# Side-chain swaps in a nanobody against a secreted Synechococcus protein

The target, a putative conserved secreted protein from an unclassified Synechococcus, possibly one domain of it: MKLTPLLSALLLSAAPVVADDFLYLKCDTKIKYNMISPYPEEGEKDHVIYYEVDLKNKILTDLAYIDETYEVKIENGVIFQTSEDYDEEKMLTETMTTEISFDPPGRIVSRASAKSVDNSFEYTAELRGVCETSNTGYEAE

The starting binder, a nanobody (VHH): DVQLQESGGGLVQAGGSLRLSCAASGSIDGFIVAGWWRQAPGKEREFVARIFNGTNTKLADSVKGRFTISIDSAENTLALQMNRLKPEDTAVYYCFAVRLRGYWGQGTQVTVSS

The two are predicted to dock like this:
Amino acid sequence: MKLTPLLSALLLSAAPVVADDFLYLKCDTKIKYNMISPYPEEGEKDHVIYYEVDLKNKILTDLAYIDETYEVKIENGVIFQTSEDYDEEKMLTETMTTEISFDPPGRIVSRASAKSVDNSFEYTAELRGVCETSNTGYEAE
Amino acid sequence: DVQLQESGGGLVQAGGSLRLSCAASGSIDGFIVAGWWRQAPGKEREFVARIFNGTNTKLADSVKGRFTISIDSAENTLALQMNRLKPEDTAVYYCFAVRLRGYWGQGTQVTVSS
């Protein structure tokens, strides 16, 4: 019986990503929600976010929602994220900004908003909190 | 991105019942608001029901007493029980949720015939 060279070649060709510049943050936050249209409503919720920061590629990932990644700018120990997106199907503009101090670890502030073109739907959300370095990325269990 | 997917729509006679479900790809416990909106042809999208912070419910006046909103934490789904359906309830029903950004489902058609 012969060992297939394909399995060995796959293992040998699978070079690890050289990325020892990962940072993990645990952020204890409070989210404030404000519905503006079609009815006024506000509220708040405590929320813990676990982030992975790829410092080399400048990518921020919310580890509870692994598909939710952001390209960021990193300057002077602060992470900056900005996005603006238009959902053509819903005729809705969404914006989001995030600032995270990580060197030294400290404040997080994030703001999100959505507004429809016809003004029938609008809300804002603001997240504020404090981040600290984590030895582990995500504690789901 | 978080994905929301509705199911349970269909055709029903007036006076009947339907149960809509919304499955989320992330934990529904992370949402501050989850709910249902609907849009009939030629009309603006309108509020139907929402759960705030997992327990505090609100329903539109037009559906109070007929519709019930709930969360099934074990199945990670949001549900809308619709009883005593009327032709005016005919619409596409959208799941909606907010964690920090808002997320919308693709919608499920509900048609109530006379």

Residues are numbered sequentially along each chain, not by an antibody scheme. All structures and binding outcomes here come from computation, and none has been measured in an experiment.

The site is a face of strands bordered by loops. The binder's CDR3 lies across target Y33, M96, A112, F121, Y123 and A125, and forms salt bridges with target D62, E68 and E94. CDR1 and CDR2 meet the target strand running from E41 to K45, while framework residues rest against target P38, Y39 and K90.

Each variant is built on and compared with the parent, the best design so far. Swaps always name binder residues.

Variant 1. I32K+F96Y+R99K+G102F is strongly disfavored by the calculation. In the parent, binder I32 lies against target Y33, E44 and K45, and binder R99 pairs with target D62 and E68. The variant has no reliable pose, so its contacts cannot be read and no single swap can be blamed. The starting design remains the parent.

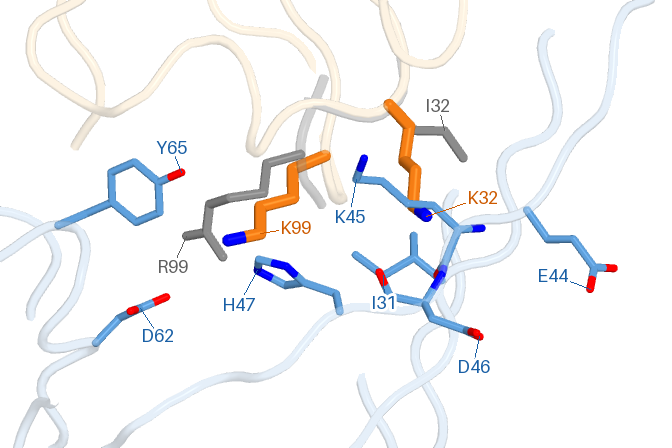
I32K and R99K, laid onto the parent's pose near target E44, K45, D62 and Y65, with old side chains gray, new ones orange and target residues blue. Dashes in these pictures mark polar contacts in a single prediction; the text follows the consensus of the predictions, so the two can differ.

Variant 2. S27Y+L100M leaves predicted binding about the same. In CDR1, Y27 keeps the backbone hydrogen bond to target Y65 and adds contact with target A64. In CDR3, M100 retains leucine's partners, target M96, A112 and A125, and also reaches target I31, S110, R111 and L127. The wider contact brings no net gain, and neither swap is kept.

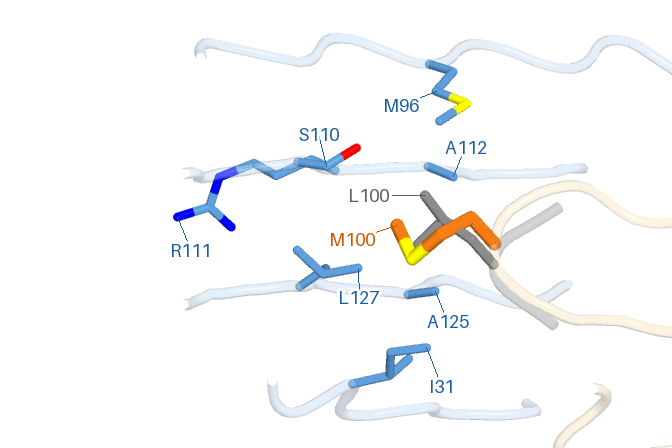
L100M among target I31, M96, S110, A112, A125 and L127.

Variant 3. With I32Y, the nanobody is predicted to bind more weakly. The tyrosine still meets target K45 and picks up target I31, but loses isoleucine's packing against target Y33 and E44. A compact aliphatic side chain probably fits this spot better than a long, flat ring. The parent stands.

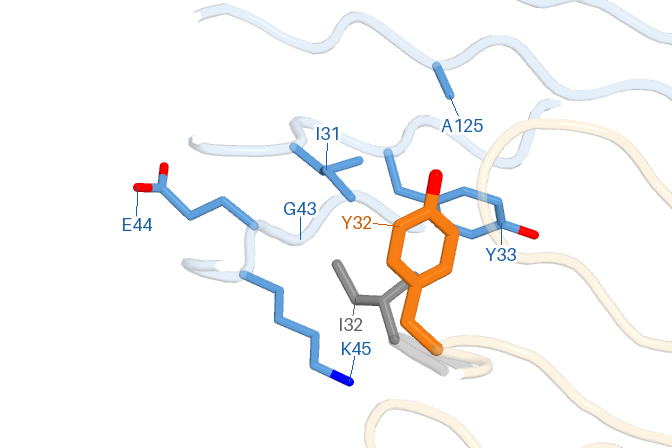
I32Y beside target I31, Y33, E44 and K45.

Variant 4. The calculation strongly disfavors G26L+F31P+I32L+L100F. In CDR1, L26 finds no lasting partner, P31 only grazes target K45 as phenylalanine did, and L32 loses target E44. F100 spreads over more of the target, yet binder V98 leaves target Y33 and binder W37 leaves target P38. A reshaped CDR1 or crowding at position 100 could be responsible, and all four swaps are dropped.

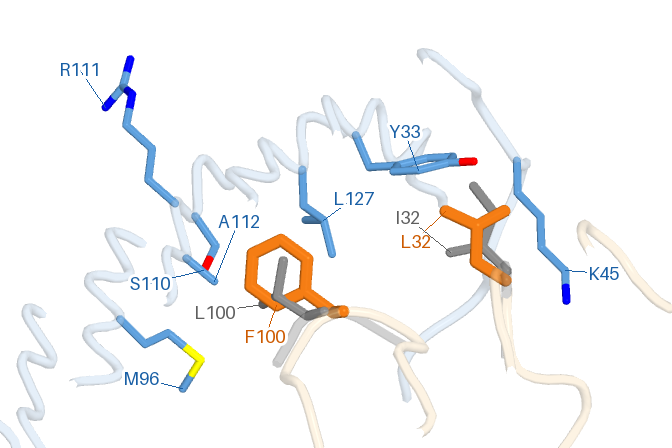
L100F and I32L with target Y33, K45, M96, A112 and L127.

Variant 5. Y103D is predicted to weaken binding. The CDR3 tyrosine hydrogen-bonds to target E68, whereas aspartate gives up that bond and places a negative charge near target E94. Repulsion in this acidic region and the loss of the ring are both plausible costs. Tyrosine stays.

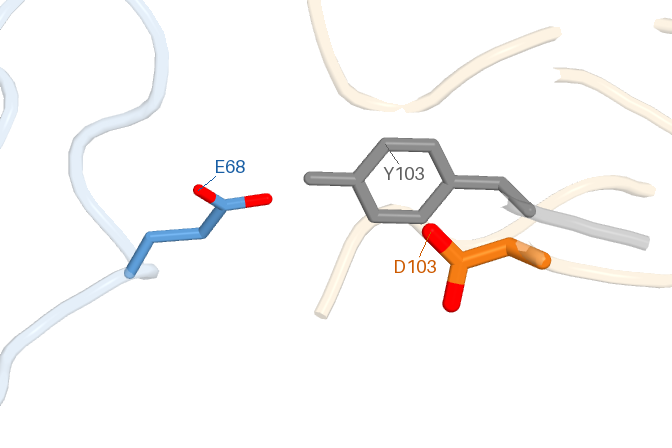
Y103D next to target E68.

Variant 6. N53Q+V98W+L100F+R101E is predicted to bind far more weakly, and is discarded. The model cannot place it with confidence. Two larger rings enter the packed part of CDR3, and the charge is reversed on binder R101, which had paired with target E94. Either could hurt, but their effects cannot be separated.

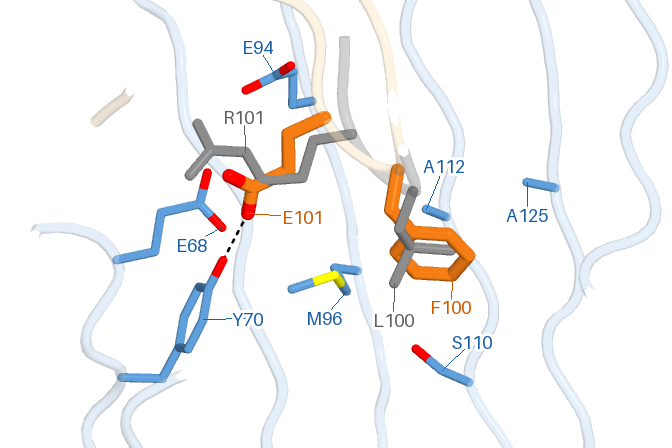
L100F and R101E near target E68, E94, M96 and A112.

Variant 7. G102E is favored by the calculation and becomes the parent. Glycine offers only a backbone hydrogen bond to target Y123. Glutamate keeps it, adds a side-chain hydrogen bond to the same residue, and packs against target E94, A114, F121 and Y123. Filling this space seems to outweigh both the like charge of target E94 and the lost contact between binder F96 and target F121.

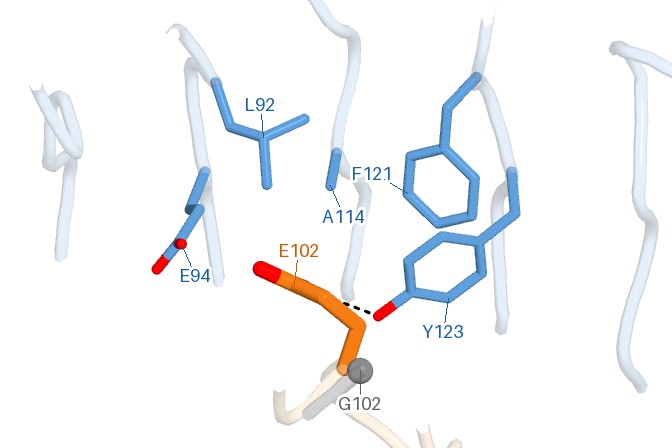
G102E among target L92, E94, A114, F121 and Y123.

Variant 8. L100W alone is predicted to bind much more weakly. Tryptophan still touches target M96 and reaches target I31, S110 and L127, but loses target A112 and A125 and the backbone hydrogen bond to target Y123. The indole is probably too large to sit where leucine does, and so displaces the loop. Leucine is retained.

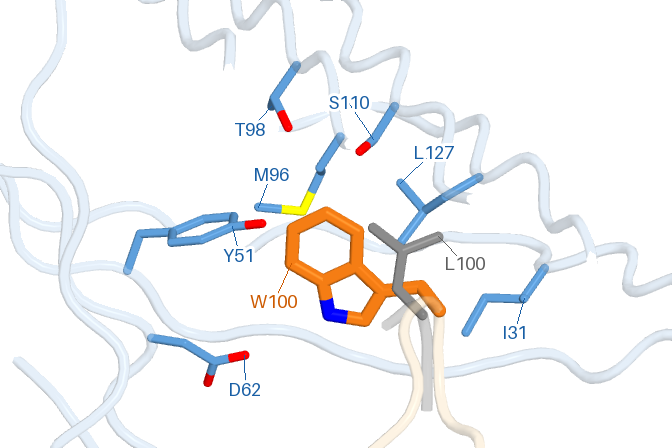
L100W with target I31, M96, S110 and L127.

Variant 9. I32A+V33N+L100S+Y103D is heavily disfavored by the calculation and is not carried forward. No dependable pose emerges. The swaps shrink or make polar the side chains that covered target Y33, M96, A112 and A125, and they include Y103D, which was unfavorable alone. The share of each is unknown.

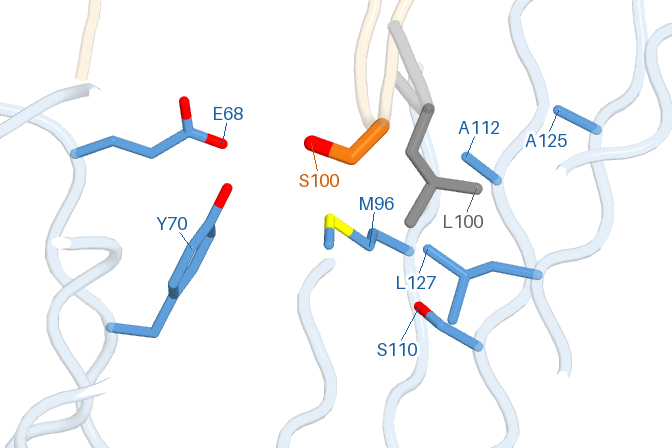
L100S, laid onto the parent's pose near target M96, A112, A125 and L127.

Variant 10. Predicted binding is far weaker with D29A+R50K, so the parent is unchanged. In CDR1, A29 keeps the backbone hydrogen bond to target K45. In CDR2, K50 keeps the salt bridge with target E41 and adds a hydrogen bond to the backbone of target Y39. These contacts do not explain the drop.

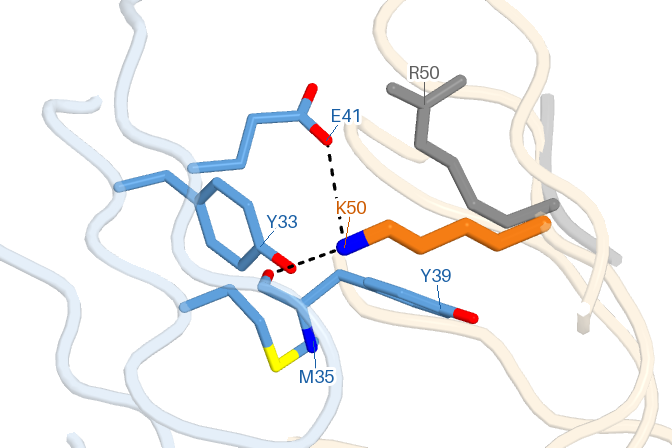
R50K near target Y33, M35, Y39 and E41.

Variant 11. K58R makes no appreciable difference to the prediction. Lysine and arginine both lie against target Y39 at this CDR2 position, which suggests that the form of the charged tip matters little. The swap is not adopted.

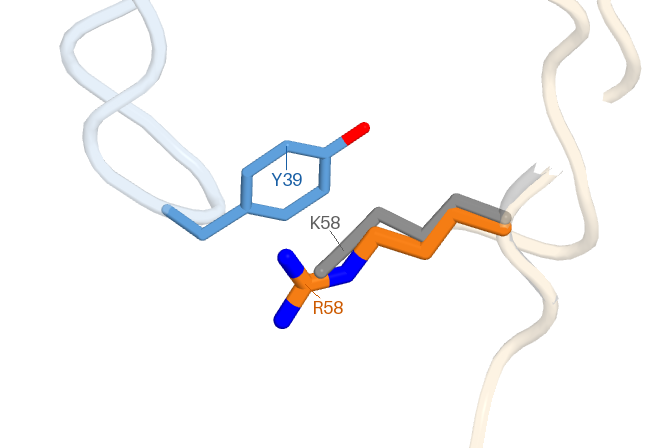
K58R beside target Y39.

Variant 12. The calculation is indifferent to Y103F. Without the hydroxyl, the hydrogen bond to target E68 disappears and the ring only brushes that residue, while binder F96 regains target F121. The bond therefore looks dispensable, and the earlier penalty for aspartate more likely reflects its charge or the missing ring. The parent keeps tyrosine.

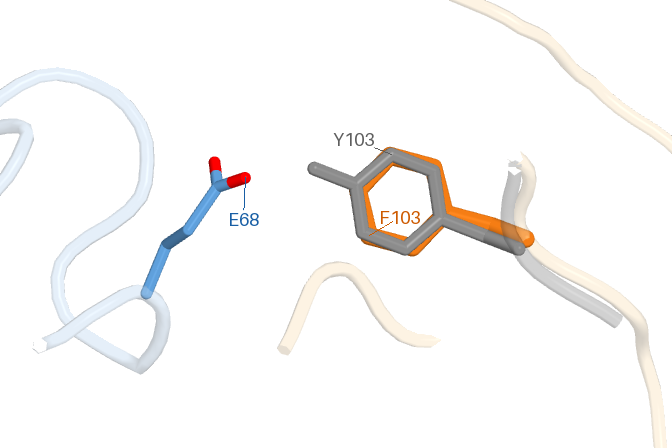
Y103F beside target E68.

Variant 13. V33D+N53W is disfavored by the calculation. D33 still packs against target Y33 and now hydrogen-bonds to it, and W53 rests on target I31 and K45, where asparagine made little contact. However, binder I32 loses target E44 and K45, and binder D29 loses its backbone bond to target K45. The new contacts appear to come at the expense of CDR1's hold on that strand. Neither swap is kept.

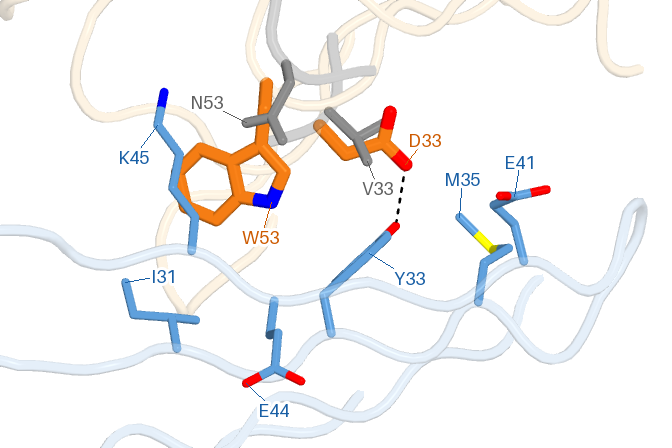
N53W and V33D with target I31, Y33, E44 and K45.

Variant 14. V98I+E102S is predicted to bind more tightly and takes over as parent. Isoleucine keeps valine's packing on target Y33 and Y123 and extends to target F121. Serine stays against target F121 and Y123 and keeps the backbone bond to the latter, while replacing the like-charge encounter with target E94 by hydrogen bonds. Fuller packing and relief of repulsion may both contribute.

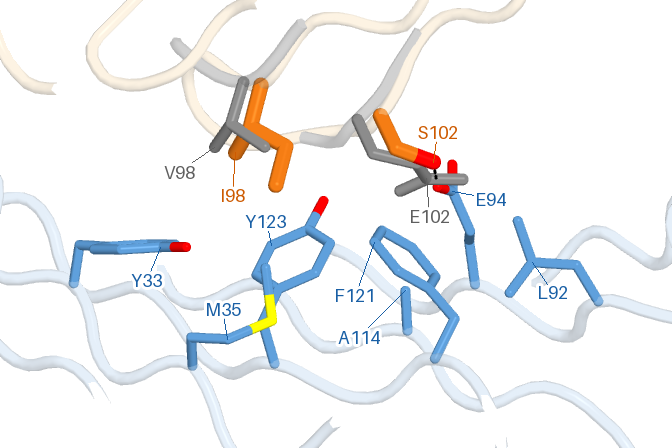
E102S and V98I among target Y33, E94, F121 and Y123.

Variant 15. For I98T, the prediction is weaker binding. Threonine hydrogen-bonds to target Y123 and still touches it, but no longer covers target Y33 or F121. This aromatic cluster apparently rewards nonpolar bulk more than an added polar bond. Isoleucine stays.

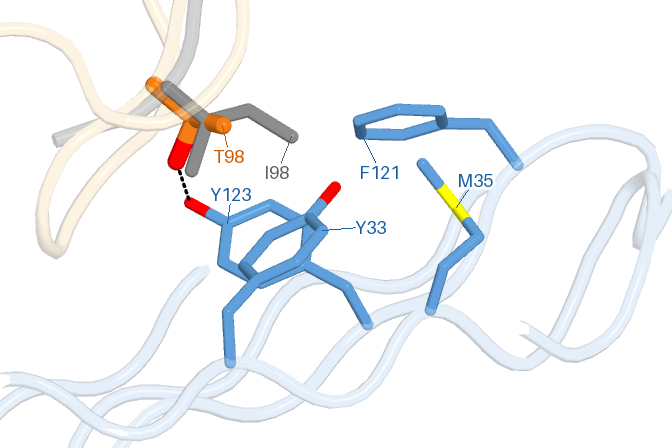
I98T with target Y33, M35, F121 and Y123.

Variant 16. F96E+L100V+S102A+Y103N is strongly disfavored by the calculation, and the parent holds. E96 sets a charge against target F121, V100 falls short of target A125, A102 loses target E94 and F121, and N103 has no stable partner. CDR3 contact thins throughout, although no one swap is shown to be decisive.

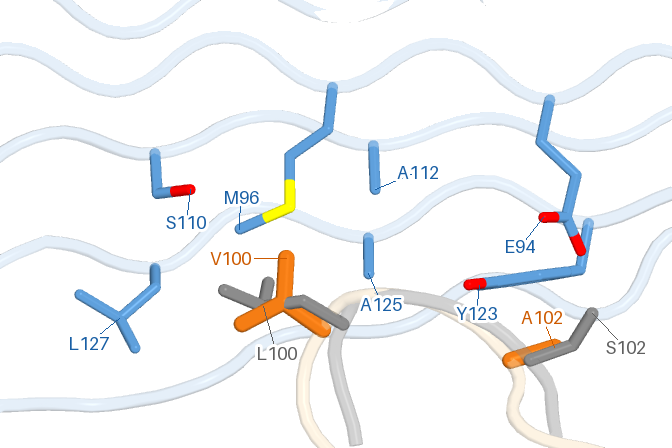
L100V and S102A near target E94, M96, A112, Y123 and A125.

Variant 17. The calculation favors D29Y+F52L+K58L+R99L, which becomes the parent. Y29 preserves the backbone bond to target K45, and L58 still lies on target Y39. L52 moves from target Y33 and G43 to target E41. L99 gives up arginine's salt bridges with target D62 and E68 and its contact with target Y65, packing instead against target I31, K45 and H47. Nonpolar packing may compensate for exposed ion pairs here, but the gain belongs to the four swaps together.

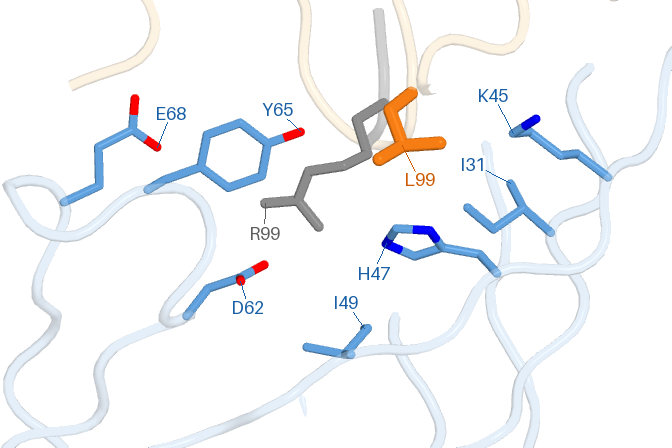
R99L with target I31, K45, H47, D62, Y65 and E68.

The best design overall carries D29Y+F52L+K58L+V98I+R99L+G102S relative to the start. It is predicted to bind far more tightly than the starting nanobody, and its interface is modelled with confidence.

Its sequence: DVQLQESGGGLVQAGGSLRLSCAASGSIYGFIVAGWWRQAPGKEREFVARILNGTNTLLADSVKGRFTISIDSAENTLALQMNRLKPEDTAVYYCFAILLRSYWGQGTQVTVSS

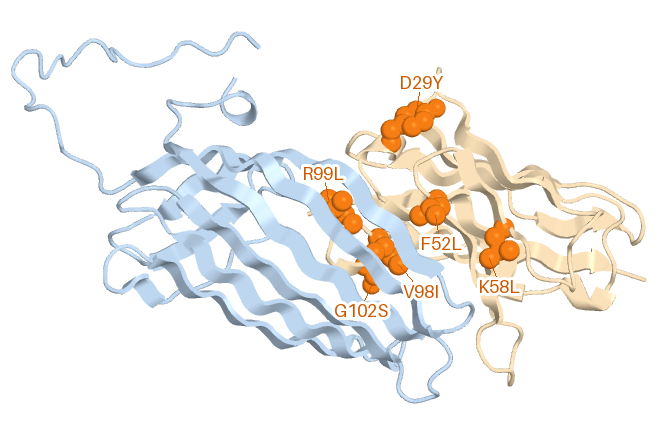
The final complex, with the target pale blue, the binder pale orange and side chains that differ from the start as orange spheres.

What the predictions favor against this target is a closely fitted CDR3 with an aliphatic core. Binder position 98 suits a branched nonpolar residue such as isoleucine against target Y33, F121 and Y123. Position 100 suits leucine over target M96, A112, A125 and L127, with methionine apparently tolerated. Position 102 benefits from a side chain that both packs and hydrogen-bonds near target E94 and Y123, and serine serves in the best design. Position 103 accepts either tyrosine or phenylalanine.

Around this core, the best design keeps binder I32 against target Y33 and K45, binder R50 paired with target E41, and binder R101 paired with target E68 and E94. Framework W37, F47 and W104 cover target P38, Y39 and F121. Leucines at binder 52, 58 and 99, with tyrosine at 29, are supported only as a set.

The predictions argue against tryptophan at binder 100, tyrosine at 32, threonine at 98 and aspartate at 103. Extra contacts or hydrogen bonds tend not to help when they displace the packing already in place.